The target is endoribonuclease YbeY from Bacillota.

Target sequence: MPLITAVVPEDLDVRMEWFELLQQVGEEMLDQEGMTGAEVSLLLTNDTHIHELNKKWRGIDAPTDVLSFALREGERILLPAEGQPELLGDVVISVPRAQIQAEKYDHSVERELAFLLTHGILHLLGYDHQTRSDAETMEIRQEAVLSDLGLGRRGRGV

Starting minibinder sequence: PVRVYFKLPENGFPVFRLDFPDGIVLRIYVNTPVSDDVVERYAKRFARFFGVPDEEIEFLPKNLPQ

Computed backbone of the complex, before any changes:
Amino acid sequence: MPLITAVVPEDLDVRMEWFELLQQVGEEMLDQEGMTGAEVSLLLTNDTHIHELNKKWRGIDAPTDVLSFALREGERILLPAEGQPELLGDVVISVPRAQIQAEKYDHSVERELAFLLTHGILHLLGYDHQTRSDAETMEIRQEAVLSDLGLGRRGRGV
Amino acid sequence: PVRVYFKLPENGFPVFRLDFPDGIVLRIYVNTPVSDDVVERYAKRFARFFGVPDEEIEFLPKNLPQ
């Protein structure tokens, strides 16, 4: 079970189909990166709450579409206790911003949410340009997962 | 204190609920049945986003009626 998903606030309009889809996206992204069985905490929220988290925890008073909080960033993390999956960290997504971006780029909301989730997961795994400072590497790895799940840039096939 | 409730499934997804003293409510969706250890772990993790330490979390009845 790769994702535990929280939703805030109470009135955030999310579709139940998204939870199953994002589970598949997270699982495939982790499998591709050799992290089968790891877990990610996902928070779906609005612009107000993600802005507050960005300010509170990152010191950045600016809106954003996605935040990542790697468990390894705050301290050296030993393997979890016996019988527990390895928790990599947290990904936070603004649903309203994802909806606006999906419309702007002529993509489904599902593709936009999946894109932000895969991006967040790669950051949790340390893809911050250490071995190859190249956004193309991340983009290729993300698009492989999205295309495999039918969320590629070829929306015309549906 | 943050109060943790186990809710009945919503459309096939088990749901936990975290009620914060200031009125914030989180709904936590899981894809499969989860153990009490998973509930505790994720309740603590999400509460920390809102500045609540582990010792200020109260777990209410956790068993689902079946």
């Amino acid at each position: 079970m790769p994702l535990i998903t929280a939703v805030v606030p109470e009135d955030l309009d999310v579709r139940m189909e998204w939870f199953e889809l994002l589970q598949q996206v997270g699982e495939e992204m982790l499998d591709q990166e050799g992290m089968t069985g790891a877990e990610v905490s996902l928070l779906l929220t609005n612009d107000t709450h993600i802005h507050e988290l960005n300010k509170k925890w990152r010191g950045i008073d600016a809106p954003t579409d996605v935040l990542s909080f790697a468990l390894r960033e705050g301290e050296r993390i030993l393997l979890p206790a016996e019988g527990q999956p390895e928790l990599l960290g947290d990904v936070v997504i603004s649903v309203p911003r994802a909806q606006i971006q999906a419309e702007k780029y002529d993509h489904s909301v599902e593709r936009e949410l999946a894109f932000l989730l895969t991006h967040g997961i790669l950051h949790l795994l340390g893809y911050d340009h250490q071995t190859r400072s190249d956004a193309e590497t991340m983009e290729i790895r993300q698009e492989a997962v999205l295309s495999d799940l039918g969320l590629g840039r070829r929306g015309r096939g549906v | 204190p943050v109060r943790v409730y186990f809710k009945l499934p919503e459309n096939g997804f088990p749901v936990f609920r975290l009620d914060f003293p200031d009125g914030i409510v989180l709904r936590i969706y899981v894809n499969t049945p989860v153990s009490d250890d998973v509930v505790e772990r994720y309740a603590k993790r999400f509460a920390r986003f809102f500045g609540v330490p582990d010792e200020e979390i109260e777990f209410l009845p956790k068993n689902l009626p079946q």

Every structure here, and every gain, loss or tie in binding, is computed rather than measured.

Does replacing I with Y at binder position 28 improve, impair or maintain binding? It is predicted to impair it. I28 sits in the binder's third strand, against the target's A6. The mutant cannot be placed reliably on the target, so its contacts are unknown, though the ring may simply be too big. The starting design remains the baseline.

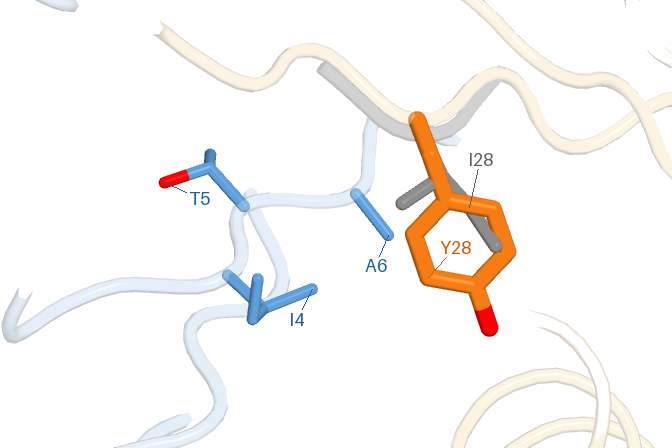
I to Y at position 28 near the target's I4, T5 and A6, with the old side chain gray, the new one orange and target residues blue. The close-ups each come from a single predicted structure, whose polar contacts are dashed; only those that persist from model to model count as bonds in the text.

With V to L at position 38, F to M at 46 and G to Y at 51, would you call the binder stronger or weaker? Neither: the prediction is comparable, and the baseline stays. In the binder's helix, F46 rests on the target's A6, S41, L42 and L43, whereas methionine only grazes that area. Binder L38 brushes the target's I4, and Y51 settles against the target's K56, so gains may offset losses.

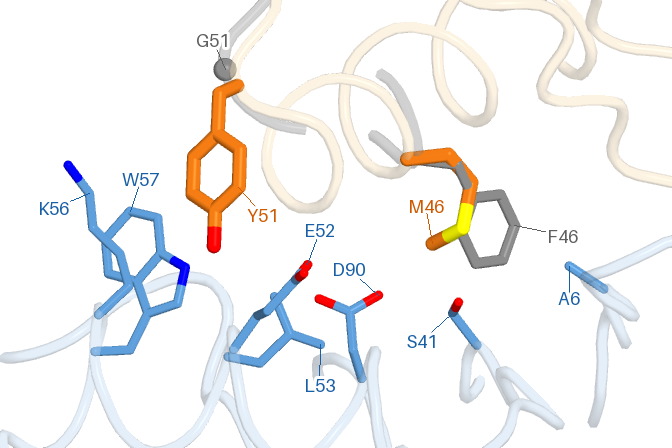
F to M at position 46 and G to Y at 51, with target residues including A6, S41 and K56.

Could V to A at position 34 give the binder a tighter hold? No, the modelled hold stays similar. Neither side chain at this loop position keeps in contact with the target, which probably explains the indifference. The replacement is dropped.

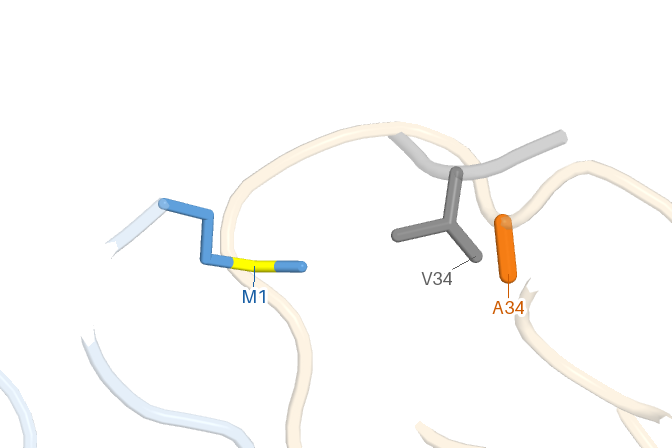
V to A at position 34, with the target's M1.

Is I to V at position 28 likely to make the binder stickier? Yes, it is predicted to be stickier, and this mutant becomes the baseline. Valine still meets the target's A6 with one carbon fewer. Elsewhere, binder R41 gains a hydrogen bond to target Q84, and binder R45 reaches target L71. Perhaps the smaller side chain lets the helix settle closer.

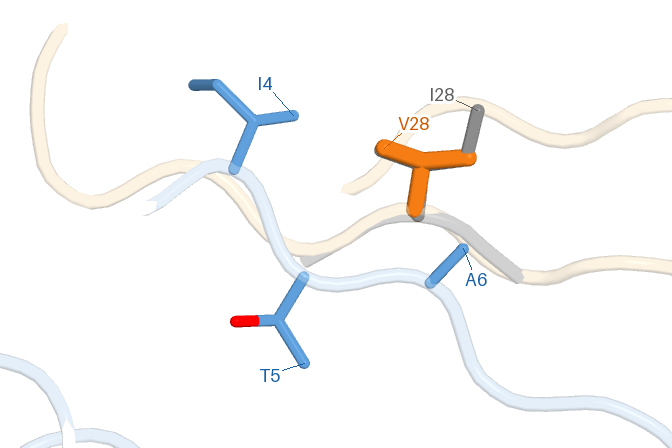
I to V at position 28, beside the target's I4, T5 and A6.

Weaker or stronger: the binder with Y to F at position 29? Neither, by the prediction, so tyrosine stays. Both residues make a backbone hydrogen bond with the target's T5 and lay their rings against its V7, M16 and F19. The hydroxyl appears to add little at this strand position.

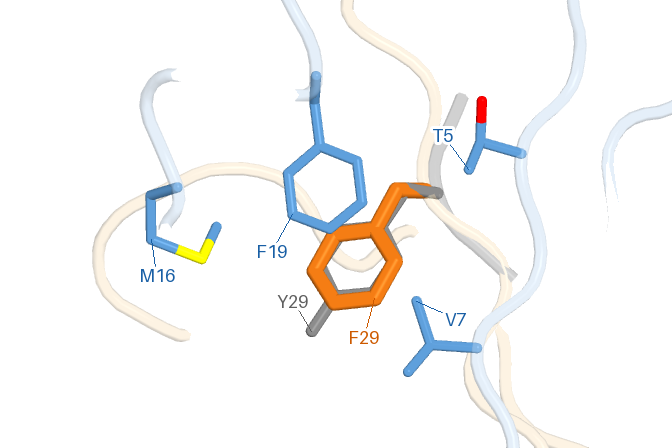
Y to F at position 29, among the target's T5, V7, M16 and F19.

Do Y to H at position 42 and F to L at 49 improve, impair or maintain binding? They are predicted to improve it greatly, and both helix replacements join the baseline. Histidine keeps tyrosine's contacts with the target's I4, S41 and E39, gives up its L87, and adds a hydrogen bond to S41. Leucine leaves the target's L53 but stays against its F69 and D90.

Binder L26 also gains the target's A6 and L43, and binder V38 gains its I4. Smaller side chains may allow a snugger fit overall, but neither replacement can be credited alone.

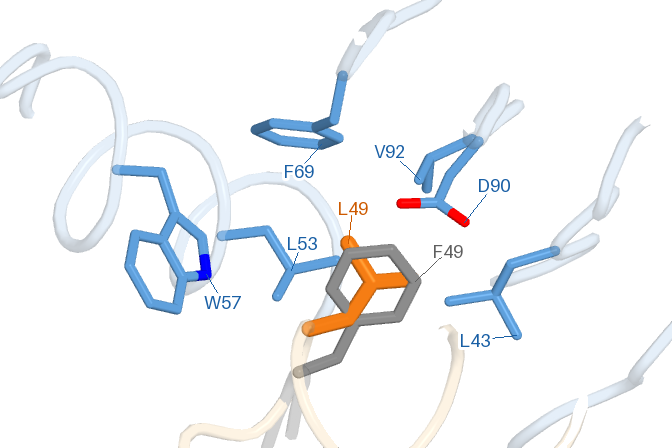
F to L at position 49, with target residues including L53, W57, F69 and D90.

If L at position 49 became V, would you call the result stronger or weaker? Neither; computed binding is comparable, and leucine stays. Valine preserves the backbone hydrogen bond to the target's W57 and the contacts with its F69 and D90, while adding its L53. This site seems content with either aliphatic side chain.

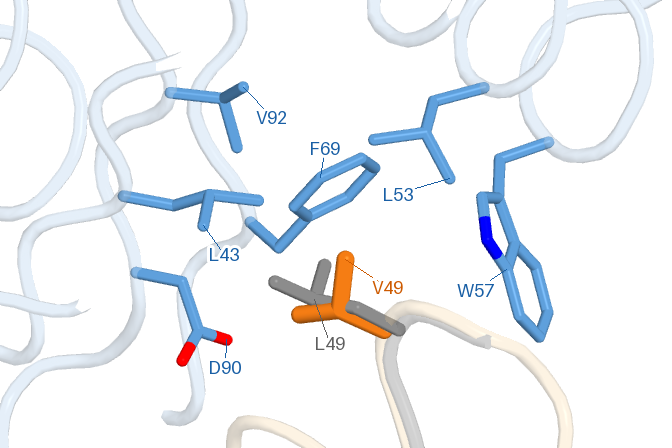
L to V at position 49, near the target's L53, W57, F69 and D90.

Could V to I at position 28, V to L at 38 and F to M at 46 tighten the hold? No, the predicted hold is far looser, and none is kept. Binder I28 still meets the target's A6, but L38 only skims the target's I4, and M46 trades the ring's broad packing for glancing contacts. The same replacements at 38 and 46 appeared in an earlier neutral mutant, so the surrounding residues, including the return to isoleucine, probably matter.

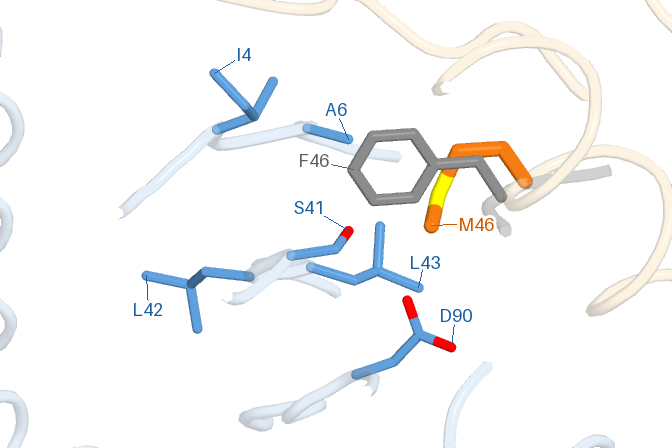
F to M at position 46, with target residues including I4, A6, S41 and L42.

Are L to M at position 26, V to I at 30 and R to Q at 45 likely to make the binder stickier? No, it is expected to be less sticky, so the baseline stands. In the third strand, M26 keeps the target's A6 but loses its V8 and L43. In the following loop, I30 hardly reaches the target's I4. On the helix, glutamine turns a salt bridge with the target's D90 into a neutral side chain's hydrogen bond. Any of these losses could contribute.

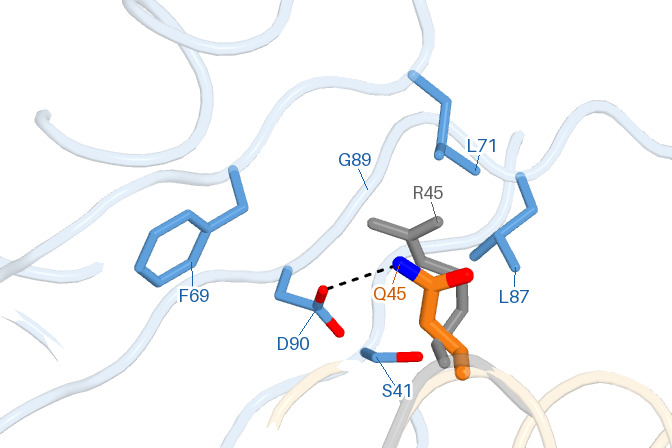
R to Q at position 45, near the target's L71, L87 and D90.

Weaker or stronger: the binder with V to M at position 25 and F to E at 46? Far weaker in the prediction, and both are discarded. M25 gains a backbone hydrogen bond with the target's E10. However, E46 puts a negative charge on a largely nonpolar patch, close to the target's negative D90. Its hydrogen bond to target S41 is probably poor compensation, and binder L26 and V28 both lose the target's A6.

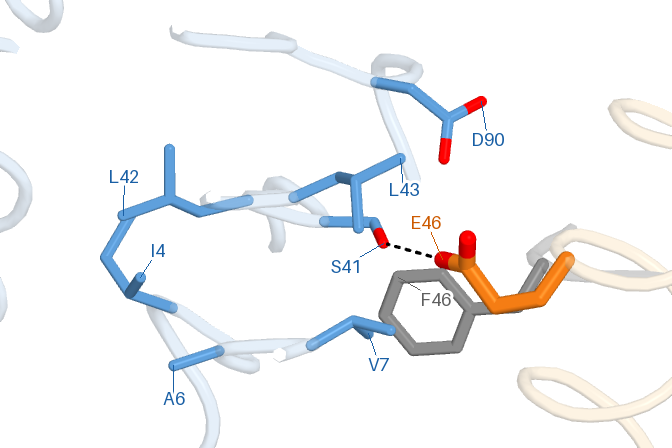
F to E at position 46, with target residues including A6, V7, S41 and D90.

Would R to K at position 41, H to V at 42 and L to Y at 49 improve, impair or maintain binding? They are predicted to impair it severely, leaving the baseline in place. Lysine loses the salt bridge to the target's E39, and valine cannot make histidine's hydrogen bonds to that residue and target S41. Tyrosine adds a hydrogen bond to the target's D90, apparently too little to make up for the lost polar network.

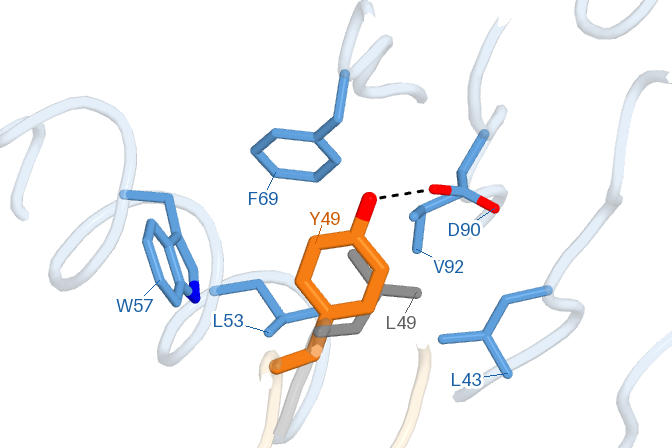
L to Y at position 49, beside the target's L53, F69 and D90.

Given F to L at position 13 and V to E at 38, would you call the binder stronger or weaker? Neither; it is modelled as comparable, and the baseline is unchanged. Leucine covers the target's M16 and F19 from a binder loop, as phenylalanine does. Glutamate loses valine's contact with the target's I4, suggesting that this contact is dispensable here.

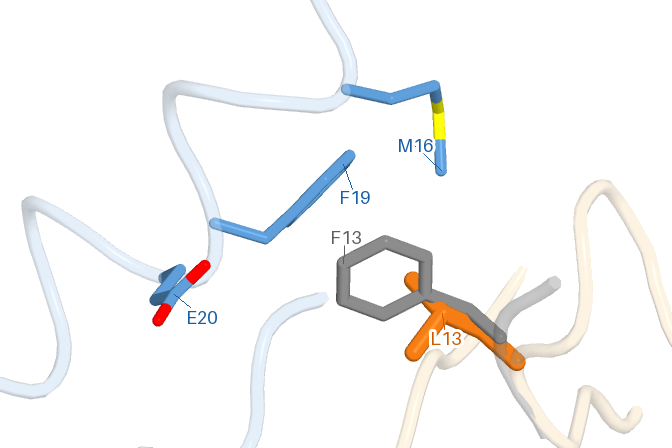
F to L at position 13, with the target's M16, F19 and E20.

Could R to K at position 45 give a tighter hold? No, the computed hold is looser, so arginine stays. Lysine retains the salt bridge to the target's D90 and still touches its L71 and L87, but packs against its G89 instead of D90. Binder L26 and V38 also lose contacts. Charge alone seems insufficient, and arginine's broad, flat tip may fit better.

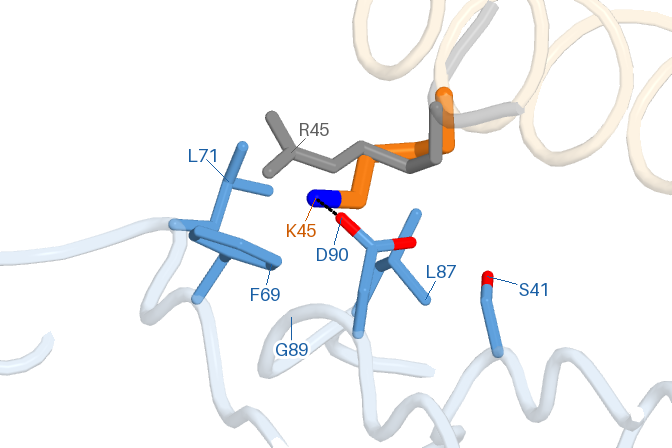
R to K at position 45, near the target's L71, L87, G89 and D90.

Are R to K at position 27, N to P at 31 and R to A at 48 likely to make the binder stickier? Yes, it is predicted to be stickier, and all three enter the baseline. K27 keeps the backbone hydrogen bond with the target's V7 but loses the salt bridge to its E10, which binder R17 takes over. In the loop, proline lies against the target's M1 and I4, where asparagine makes only faint contacts. Position 48 just brushes the target's W57 either way. The new nonpolar packing is a plausible help, though no mutant isolates it.

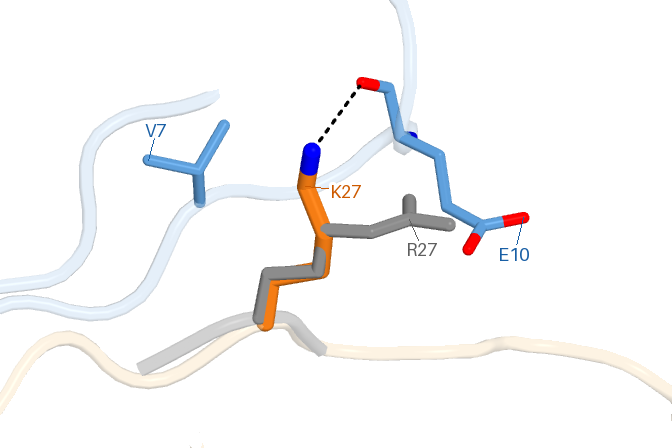
R to K at position 27, with the target's V7 and E10.

Weaker or stronger: the binder with N to E at position 11 and V to T at 38? Weaker, as predicted here, and neither is kept. In its loop, E11 loses asparagine's contact with the target's M16, while T38 still meets the target's I4. Binder R17 also loses its salt bridge, and binder P31 slips off I4, so the cost may be spread across several sites.

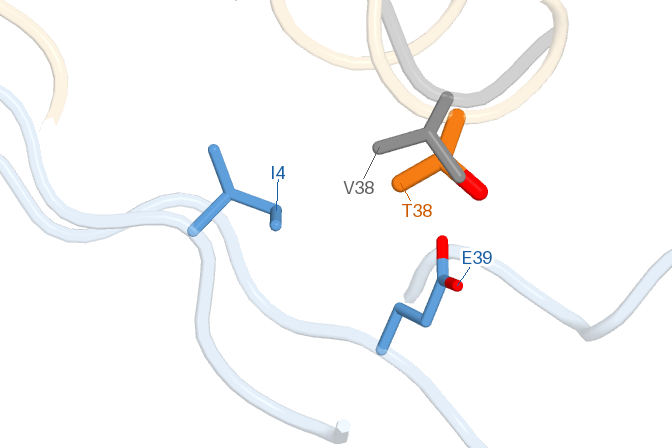
V to T at position 38, beside the target's I4 and E39.

Does R to Y at position 45 improve, impair or maintain binding? It is predicted to impair it greatly, and the baseline holds. Tyrosine lies against the target's I4, L71 and L87 but has no positive charge to pair with its D90. Nonpolar contact apparently cannot stand in for that salt bridge.

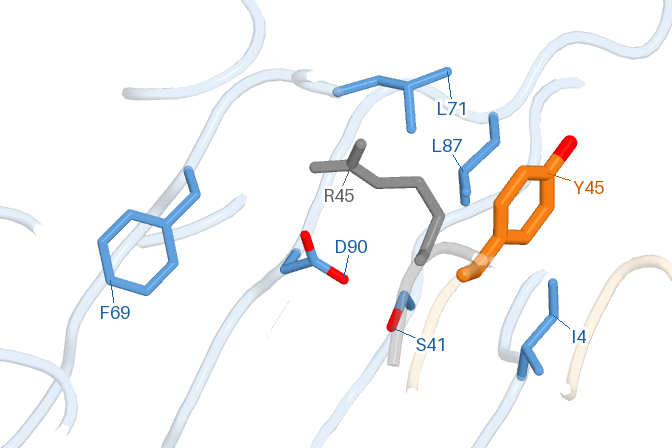
R to Y at position 45, among the target's I4, L71, L87 and D90.

The best design carries K27, V28, P31, H42, A48 and L49, and is predicted to bind far better than the starting one.

Final sequence: PVRVYFKLPENGFPVFRLDFPDGIVLKVYVPTPVSDDVVERHAKRFAALFGVPDEEIEFLPKNLPQ

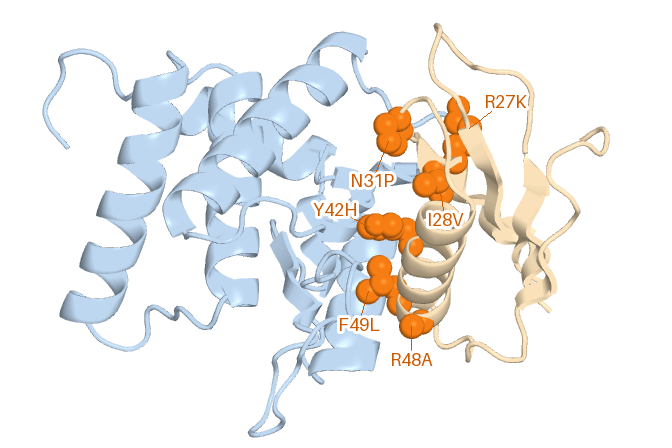
The final complex, with the target pale blue, the binder pale orange and side chains that differ from the start as orange spheres.

The predictions favor a binder that pairs its third strand with the target's backbone at T5 and V7 and lays its helix across the neighboring surface. On that strand, they favor a compact valine at 28 against the target's A6, with binder L26 covering the nonpolar patch alongside. Either tyrosine or phenylalanine serves at 29. In the loops, the best design has proline at 31 against the target's N-terminus and a nonpolar residue at 13 against its M16 and F19.

On the helix, the clearest preference is arginine at 45, facing the target's D90, while leucine or valine suits 49. Mutants with several replacements also point, less directly, to arginine at 41 and histidine at 42 for the target's E39 and S41, and to phenylalanine at 46. The things to avoid are extra bulk at 28, a negative charge at 46, losing the polar pair at 41 and 42, and giving up arginine at 45, even for lysine.